Researcher: The target is a MerR family transcriptional regulator from Burkholderiales.

Target sequence: MSTSHYPFYEPAELLEQAVLDLHELARHCCTSPQWVIEHVQTGVISYDNEGQLREISHEQWRFSSQTLVRARRIAQLEHSFDADPQLAALTTDLIEEVQQLRRKLKNLQG

Starting nanobody, numbered sequentially along the chain: QVQLVESGGGMVQPGGSLRLSCAASGFTFSEYNMSWVRRAPGKGPEWVSYIRYDGRTKLYADSVKGRFTISRDNAKNTLYLQMNSLKPEDTALYYCARGYGFTPGGAYWGQGTQVTVSS

The predicted pose of the binder on its target:
Amino acid sequence: MSTSHYPFYEPAELLEQAVLDLHELARHCCTSPQWVIEHVQTGVISYDNEGQLREISHEQWRFSSQTLVRARRIAQLEHSFDADPQLAALTTDLIEEVQQLRRKLKNLQG
Amino acid sequence: QVQLVESGGGMVQPGGSLRLSCAASGFTFSEYNMSWVRRAPGKGPEWVSYIRYDGRTKLYADSVKGRFTISRDNAKNTLYLQMNSLKPEDTALYYCARGYGFTPGGAYWGQGTQVTVSS
Repeated sequence: MSTSHYPFYEPAELLEQAVLDLHELARHCCTSPQWVIEHVQTGVISYDNEGQLREISHEQWRFSSQTLVRARRIAQLEHSFDADPQLAALTTDLIEEVQQLRRKLKNLQG
Repeated sequence: QVQLVESGGGMVQPGGSLRLSCAASGFTFSEYNMSWVRRAPGKGPEWVSYIRYDGRTKLYADSVKGRFTISRDNAKNTLYLQMNSLKPEDTALYYCARGYGFTPGGAYWGQGTQVTVSS
């Protein structure tokens, strides 16, 4: 609410403007294109361009900056803890929720 | 008050399919991650599947991968579980849970819907 203008910590305008393909996402995550393909296919990561095409090839996938931030955290957890991809994704979502709850609590405390 | 109401359970033969629904009210459904949890007779709860609030992450227990599909419709405040290729081992009371489902949270679970897979 108080940050509806999306402050720039790199990610806010990345959410609206950055459009990464498969190879750019892999590079920014320090992973391989195959890593990205497997993570999309298993549902751990999703591409952000929902076209009307029935079958979108891997090269047509586009990823938002929000997905990049998320994918980088997943990759870091997999690397640092040798975590299973599903555990890394779940942990990433838990971290985001804790951050949101802490912000809401601070706002209630004034 | 948070309310979660599961439906769609029933009796089915092995190899059959069922689609569970969970109607949510009393909170902003589109802001919350959701899970399915099941409890087989005489056993403790088992996490089945998870979906992120925006649908970008879908996770499955190894025992159901490839057979179950979780989805959500945020416009209808409804969570779904499509269960295909059902096995007798899938017999359980299935609960819709707000959040991650591996922490007990009575107020954030529904009453459950029974799925029975038998010849």

Modeller: Every structure and binding outcome here is computed rather than measured.

Researcher: What would you expect T57M, in the binder's CDR2, to do to the strength of binding?

Modeller: Probably weaken it. Neither the starting design nor the variant has a reliable pose, so contacts cannot explain the loss.

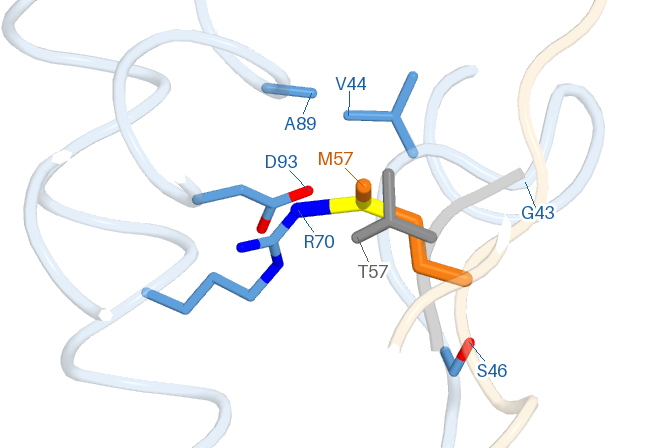
T57M near target V44, R70 and D93, with the old side chain gray, the new one orange and target residues blue. Dashes in these pictures mark polar contacts in a single prediction; the text follows the consensus of the predictions, so the two can differ.

Researcher: Does L59N, also in CDR2, strengthen binding?

Modeller: No, predicted binding gets weaker. A hydrophobic side chain becomes a polar amide, but neither can be assigned a partner on the target.

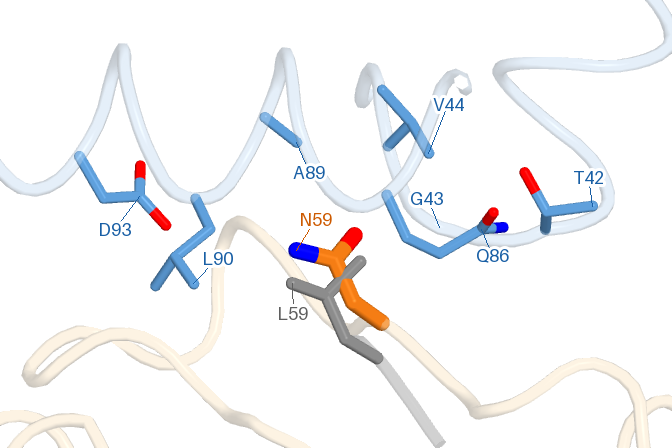
L59N with target V44, Q86 and L90.

Researcher: Is binding enhanced by R52Q in CDR2 together with Y100D in CDR3?

Modeller: No, it is predicted to diminish. The pair removes a positive charge and trades an aromatic ring for an acid. With no dependable pose before or after, the cause stays open.

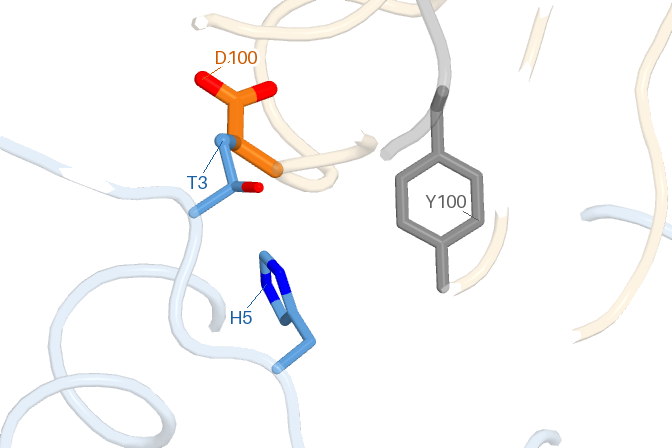
Y100D with target T3 and H5, the old binder laid onto the new pose.

Researcher: Do N33P in CDR1 and G55S in CDR2 leave the starting design's affinity intact?

Modeller: Predicted affinity actually increases, and this variant becomes the incumbent. The binder now has a credible pose, in which S55 grazes target S46 and P33 makes no lasting contact. Both substitutions restrict backbone freedom, so they may help shape the loops, though neither can take the credit alone.

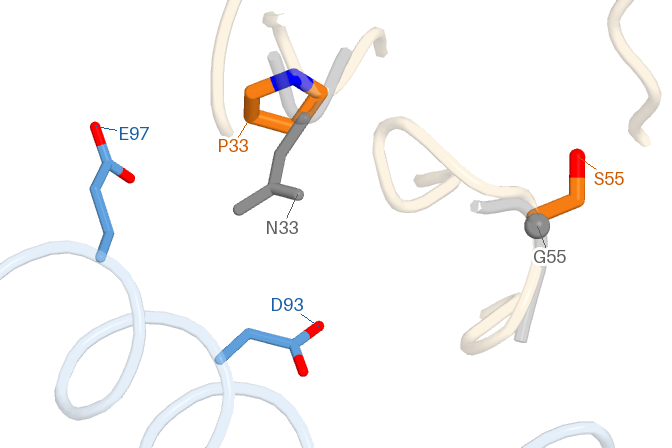
N33P and G55S with target D93 and E97.

Researcher: With those carried forward, what would you expect from R56N and G101F?

Modeller: Binder R56 has a backbone hydrogen bond to target S46 and a salt bridge with D48, both in a loop, while G101 in CDR3 has no steady partner. The pair probably weakens binding, and the pose becomes uncertain. Asparagine cannot keep the salt bridge, but the bulky phenylalanine could also contribute.

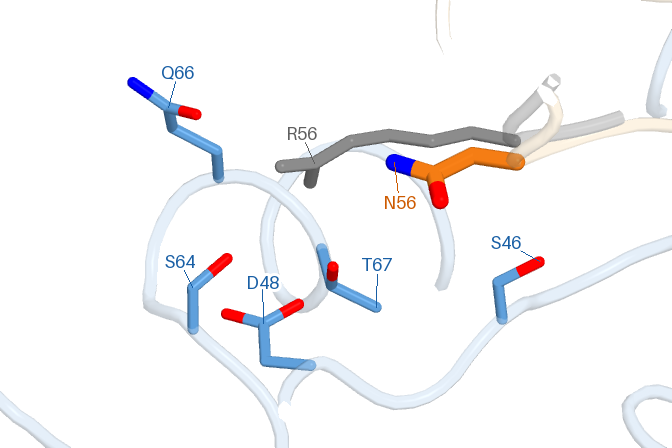
R56N with target S46, D48 and Q66.

Researcher: Does K58L with Y100N strengthen binding?

Modeller: K58 in CDR2 bonds backbone to backbone with target G43, and binder Y100 rests against target L90 and L94 while hydrogen bonding to E97. Predicted binding gets weaker, with no clear pose. Leucine can in principle keep a backbone bond, so I suspect the lost aromatic packing, although this step doesn't isolate it.

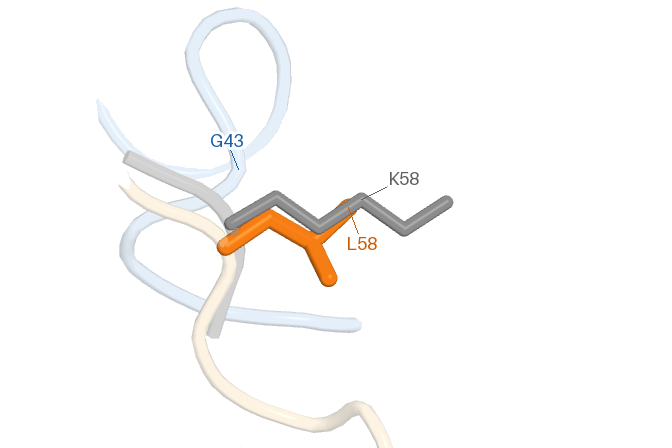
K58L with target G43.

Researcher: Is binding enhanced by the variant with L59Y and Y100K?

Modeller: Binder L59 lies against target Q86 and L90, and Y100 covers the same helix at L90, L94 and E97. Modelled binding is greatly diminished, and the placement is unreliable. Tyrosine may be too large at 59, and lysine may cover the target's leucines less well than a ring does.

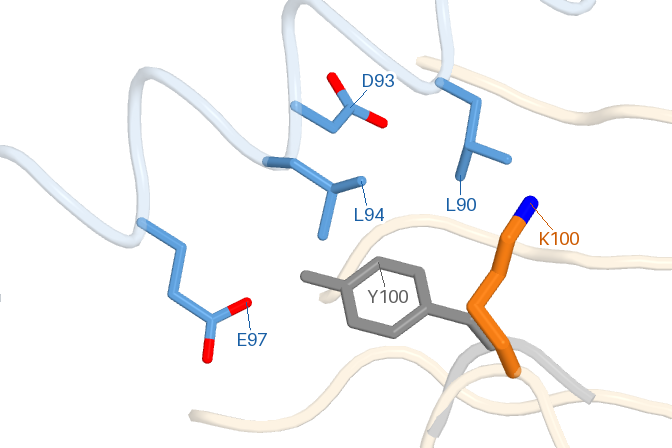
Y100K laid onto the incumbent's pose, with target L90, L94 and E97.

Researcher: Do T57I and L59F leave affinity intact?

Modeller: Binder T57 hydrogen bonds to target R70 and D93, near where L59 meets Q86 and L90. Predicted affinity drops sharply, leaving no trustworthy pose. Isoleucine puts a larger, nonpolar group beside charged residues, and phenylalanine adds a rigid ring, so either may crowd the interface.

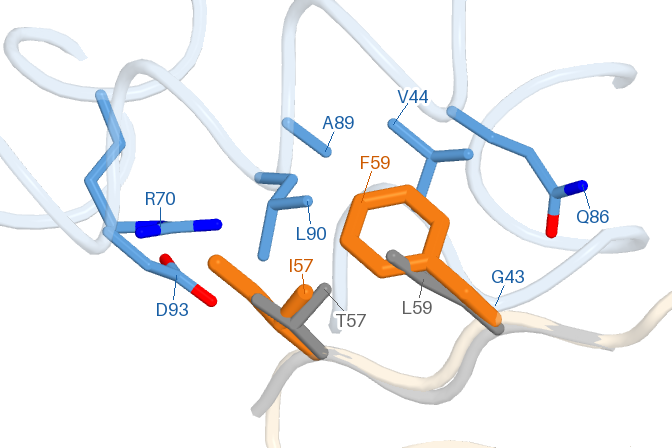
T57I and L59F laid onto the incumbent's pose, with target R70, Q86, L90 and D93.

Researcher: What would you expect from T57D alone, given the threonine's bonds to target R70 and D93?

Modeller: Probably much weaker binding, and the pose is unresolved. Aspartate might seem a partner for R70, but it would also sit near D93. Repulsion there, or the cost of burying a charge, could outweigh the attraction.

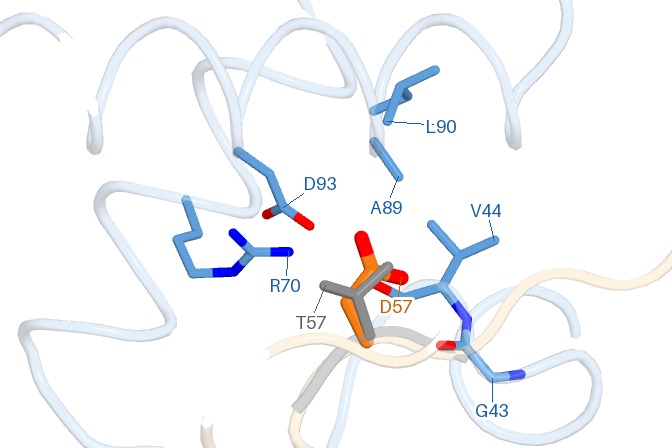
T57D laid onto the incumbent's pose, with target V44, R70 and D93.

Researcher: Does Y53E with R56I, both in CDR2, strengthen binding?

Modeller: Binder Y53 has no consistent contact, whereas R56 engages target S46 and D48. Computed binding gets far weaker, with no settled pose. The salt bridge is no longer possible, and the binder grows more negative opposite an acidic surface, which may compound the loss.

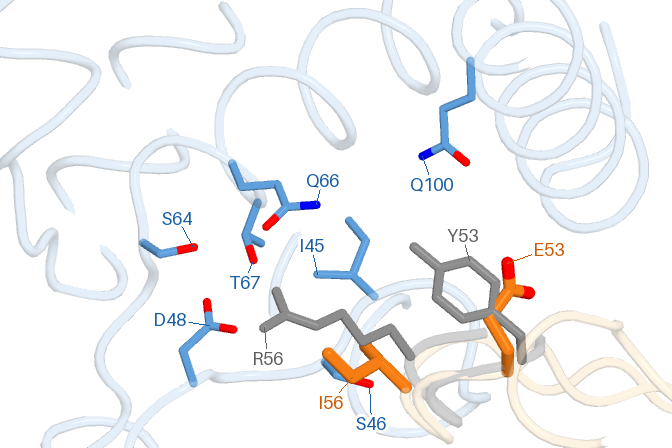
R56I and Y53E laid onto the incumbent's pose, with target S46, D48 and Q100.

Researcher: Is binding enhanced by R52E with T57Y?

Modeller: Binder R52 sits near the like charge of target R70, but leans on D93 and forms a salt bridge with E96. Binder T57 bonds to R70 and D93. Predicted binding is severely diminished, and no pose is convincing. Glutamate would face two acids, and tyrosine may not fit at 57, but their effects can't be separated here.

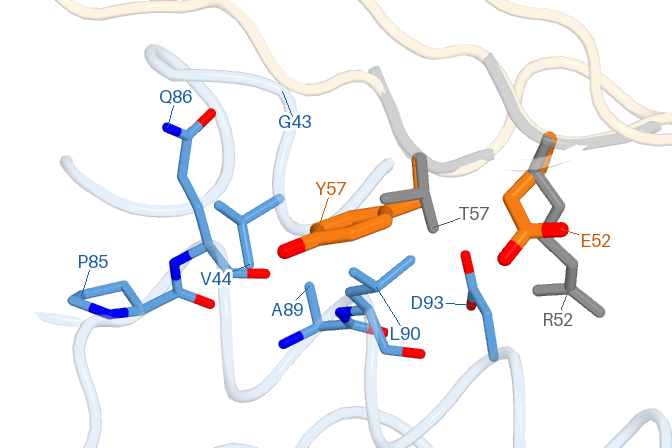
T57Y and R52E laid onto the incumbent's pose, with target V44, A89 and D93.

Researcher: Does L59K, replacing the leucine against target Q86 and L90, leave affinity intact?

Modeller: No, predicted affinity drops steeply, and the binder has no definite placement. A charged, flexible lysine is probably a poor substitute for a compact hydrophobic group beside L90.

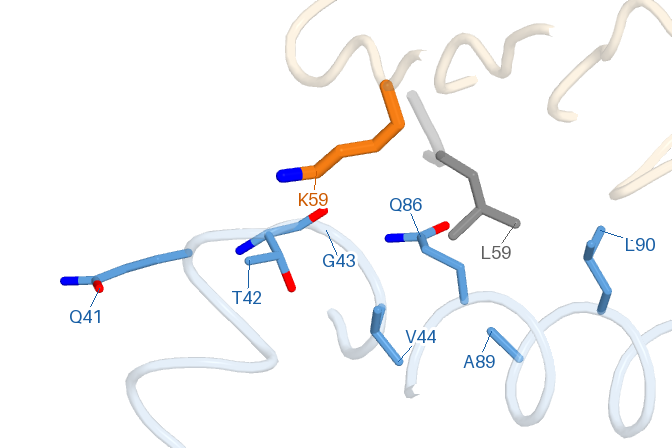
L59K with target V44, Q86 and L90.

Researcher: What would you expect L59F to do by itself at that same patch?

Modeller: Probably weaken binding greatly, again without a reliable pose. Hydrophobicity alone seems insufficient. Since designs with asparagine, tyrosine or lysine here also lose ground, I infer that leucine's size and branched shape matter too.

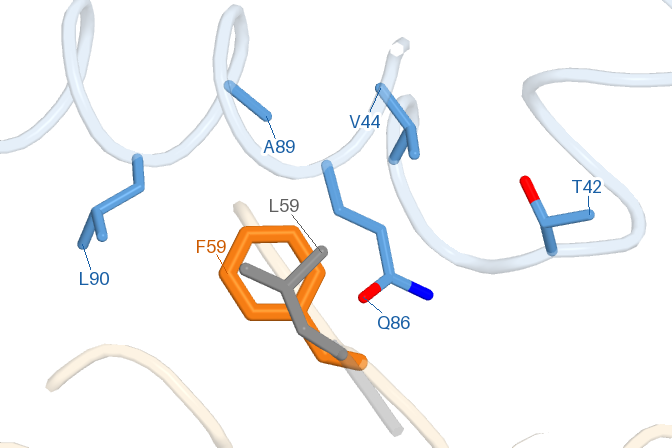
L59F with target Q86, A89 and L90.

Researcher: Does G101P, at the CDR3 glycine with no steady partner, strengthen binding?

Modeller: Yes, it strengthens predicted binding, and it joins N33P and G55S in the incumbent. P101 now nestles against target L90. Proline adds a small hydrophobic surface and may stiffen the loop. Phenylalanine here accompanies a loss, so compactness could matter, although that variant also carries R56N.

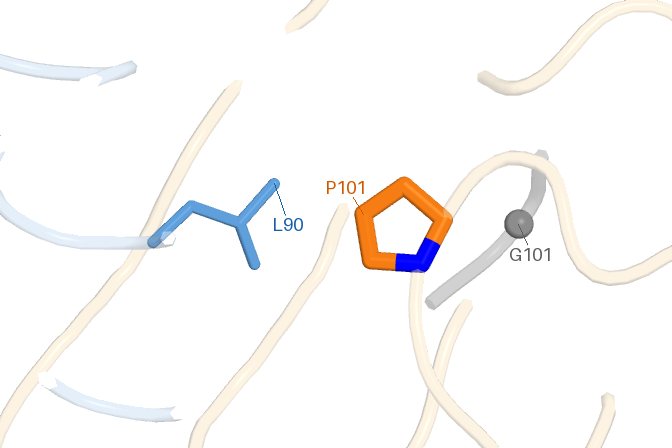
G101P with target L90.

Researcher: Is binding enhanced by R52E alone on this incumbent?

Modeller: Binder R52 now forms salt bridges with target D93 and E96, still close to R70. Modelled binding is greatly diminished, and the pose is in doubt. Pairing with the acids apparently matters more than relieving repulsion from R70.

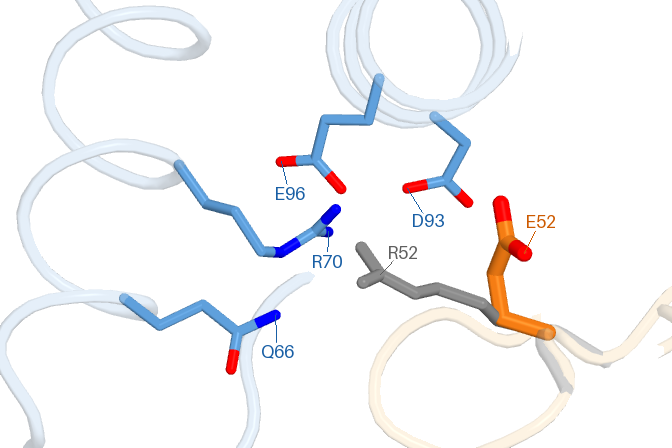
R52E laid onto the incumbent's pose, with target R70, D93 and E96.

Researcher: Do T57L and Y100F leave affinity intact?

Modeller: Binder T57 bonds to target R70 and D93 and presses against the latter, while Y100 lies on target L94 and E97. Predicted affinity drops heavily, with no secure pose. Both substitutions remove a hydroxyl, but phenylalanine keeps the ring, so bulk at 57 is my unproven suspect.

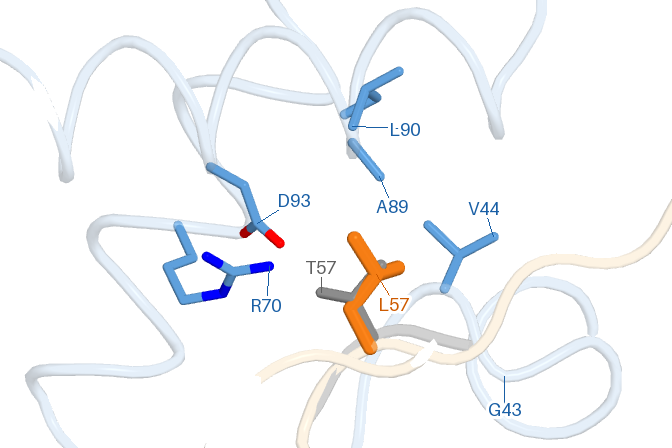
T57L with target V44, R70 and D93.

Researcher: What would you expect from S55N with T57G?

Modeller: Binder S55 only brushes target S46, while T57 has those bonds to R70 and D93. The pair probably strengthens binding, and it becomes the incumbent. N55 makes a backbone hydrogen bond to S46, and G57 lightly touches target G43, V44, S46 and R70.

Their neighbours change too. Binder Y53 gains a hydrogen bond to target E96, and binder R56 gains a backbone hydrogen bond to R70 while giving one up to S46. Glycine may let CDR2 settle in a way that repays the lost threonine bonds, but the asparagine could be just as responsible.

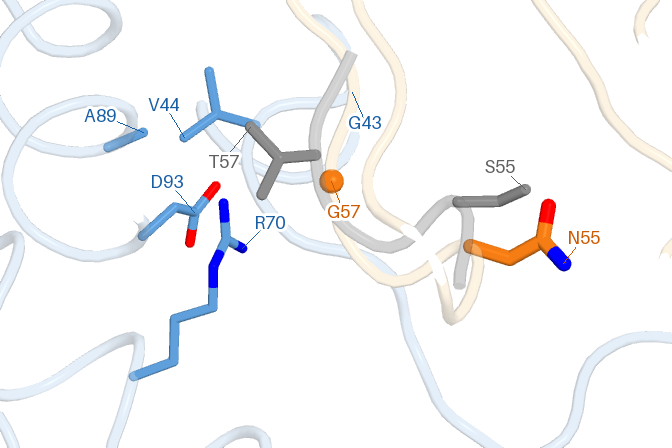
T57G and S55N with target G43, V44, R70 and D93.

Researcher: Which design is best overall?

Modeller: This one, carrying N33P, G55N, T57G and G101P relative to the start. Its predicted binding is far better than the starting design's, with moderate confidence in the interface.

Final sequence: QVQLVESGGGMVQPGGSLRLSCAASGFTFSEYPMSWVRRAPGKGPEWVSYIRYDNRGKLYADSVKGRFTISRDNAKNTLYLQMNSLKPEDTALYYCARGYPFTPGGAYWGQGTQVTVSS

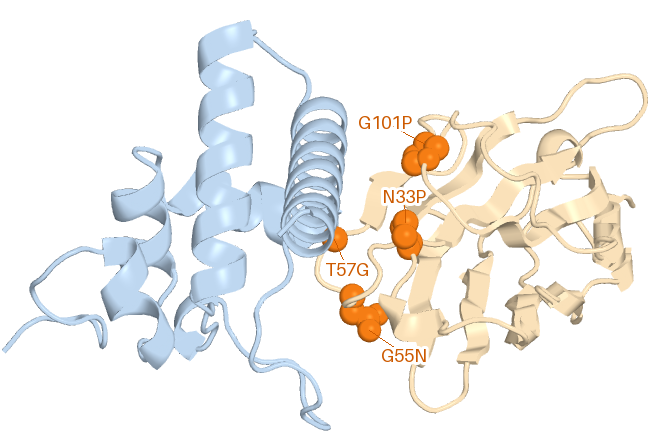
The whole final complex, target pale blue and binder pale orange, with side chains that differ from the start as orange spheres.

Researcher: What does this target want from a binder?

Modeller: The predictions favor an interface carried mainly by CDR2, with arginines facing the target's acids. Binder R52 pairs with D93 and E96, and R56 pairs with D48 while also contacting Q66. The binder's tyrosines Y50 and Y53 hydrogen bond to D93 and E96, respectively. Backbone hydrogen bonds tie binder N55 and R56 to target S46, K58 to G43, and framework Y60 to Q86.

They also favor well-fitted hydrophobic cover around target L90 and L94, from leucine at binder position 59, tyrosine at 100 and proline at 101. Proline at 33, asparagine at 55 and glycine at 57 belong to the preferred design, though each is supported only as part of a pair.

They disfavor acids at 52 or 57 and any of the tried replacements for leucine at 59. Bulky side chains at 57 also look best avoided, as does giving up R56 or Y100, although that evidence comes mostly from combined substitutions.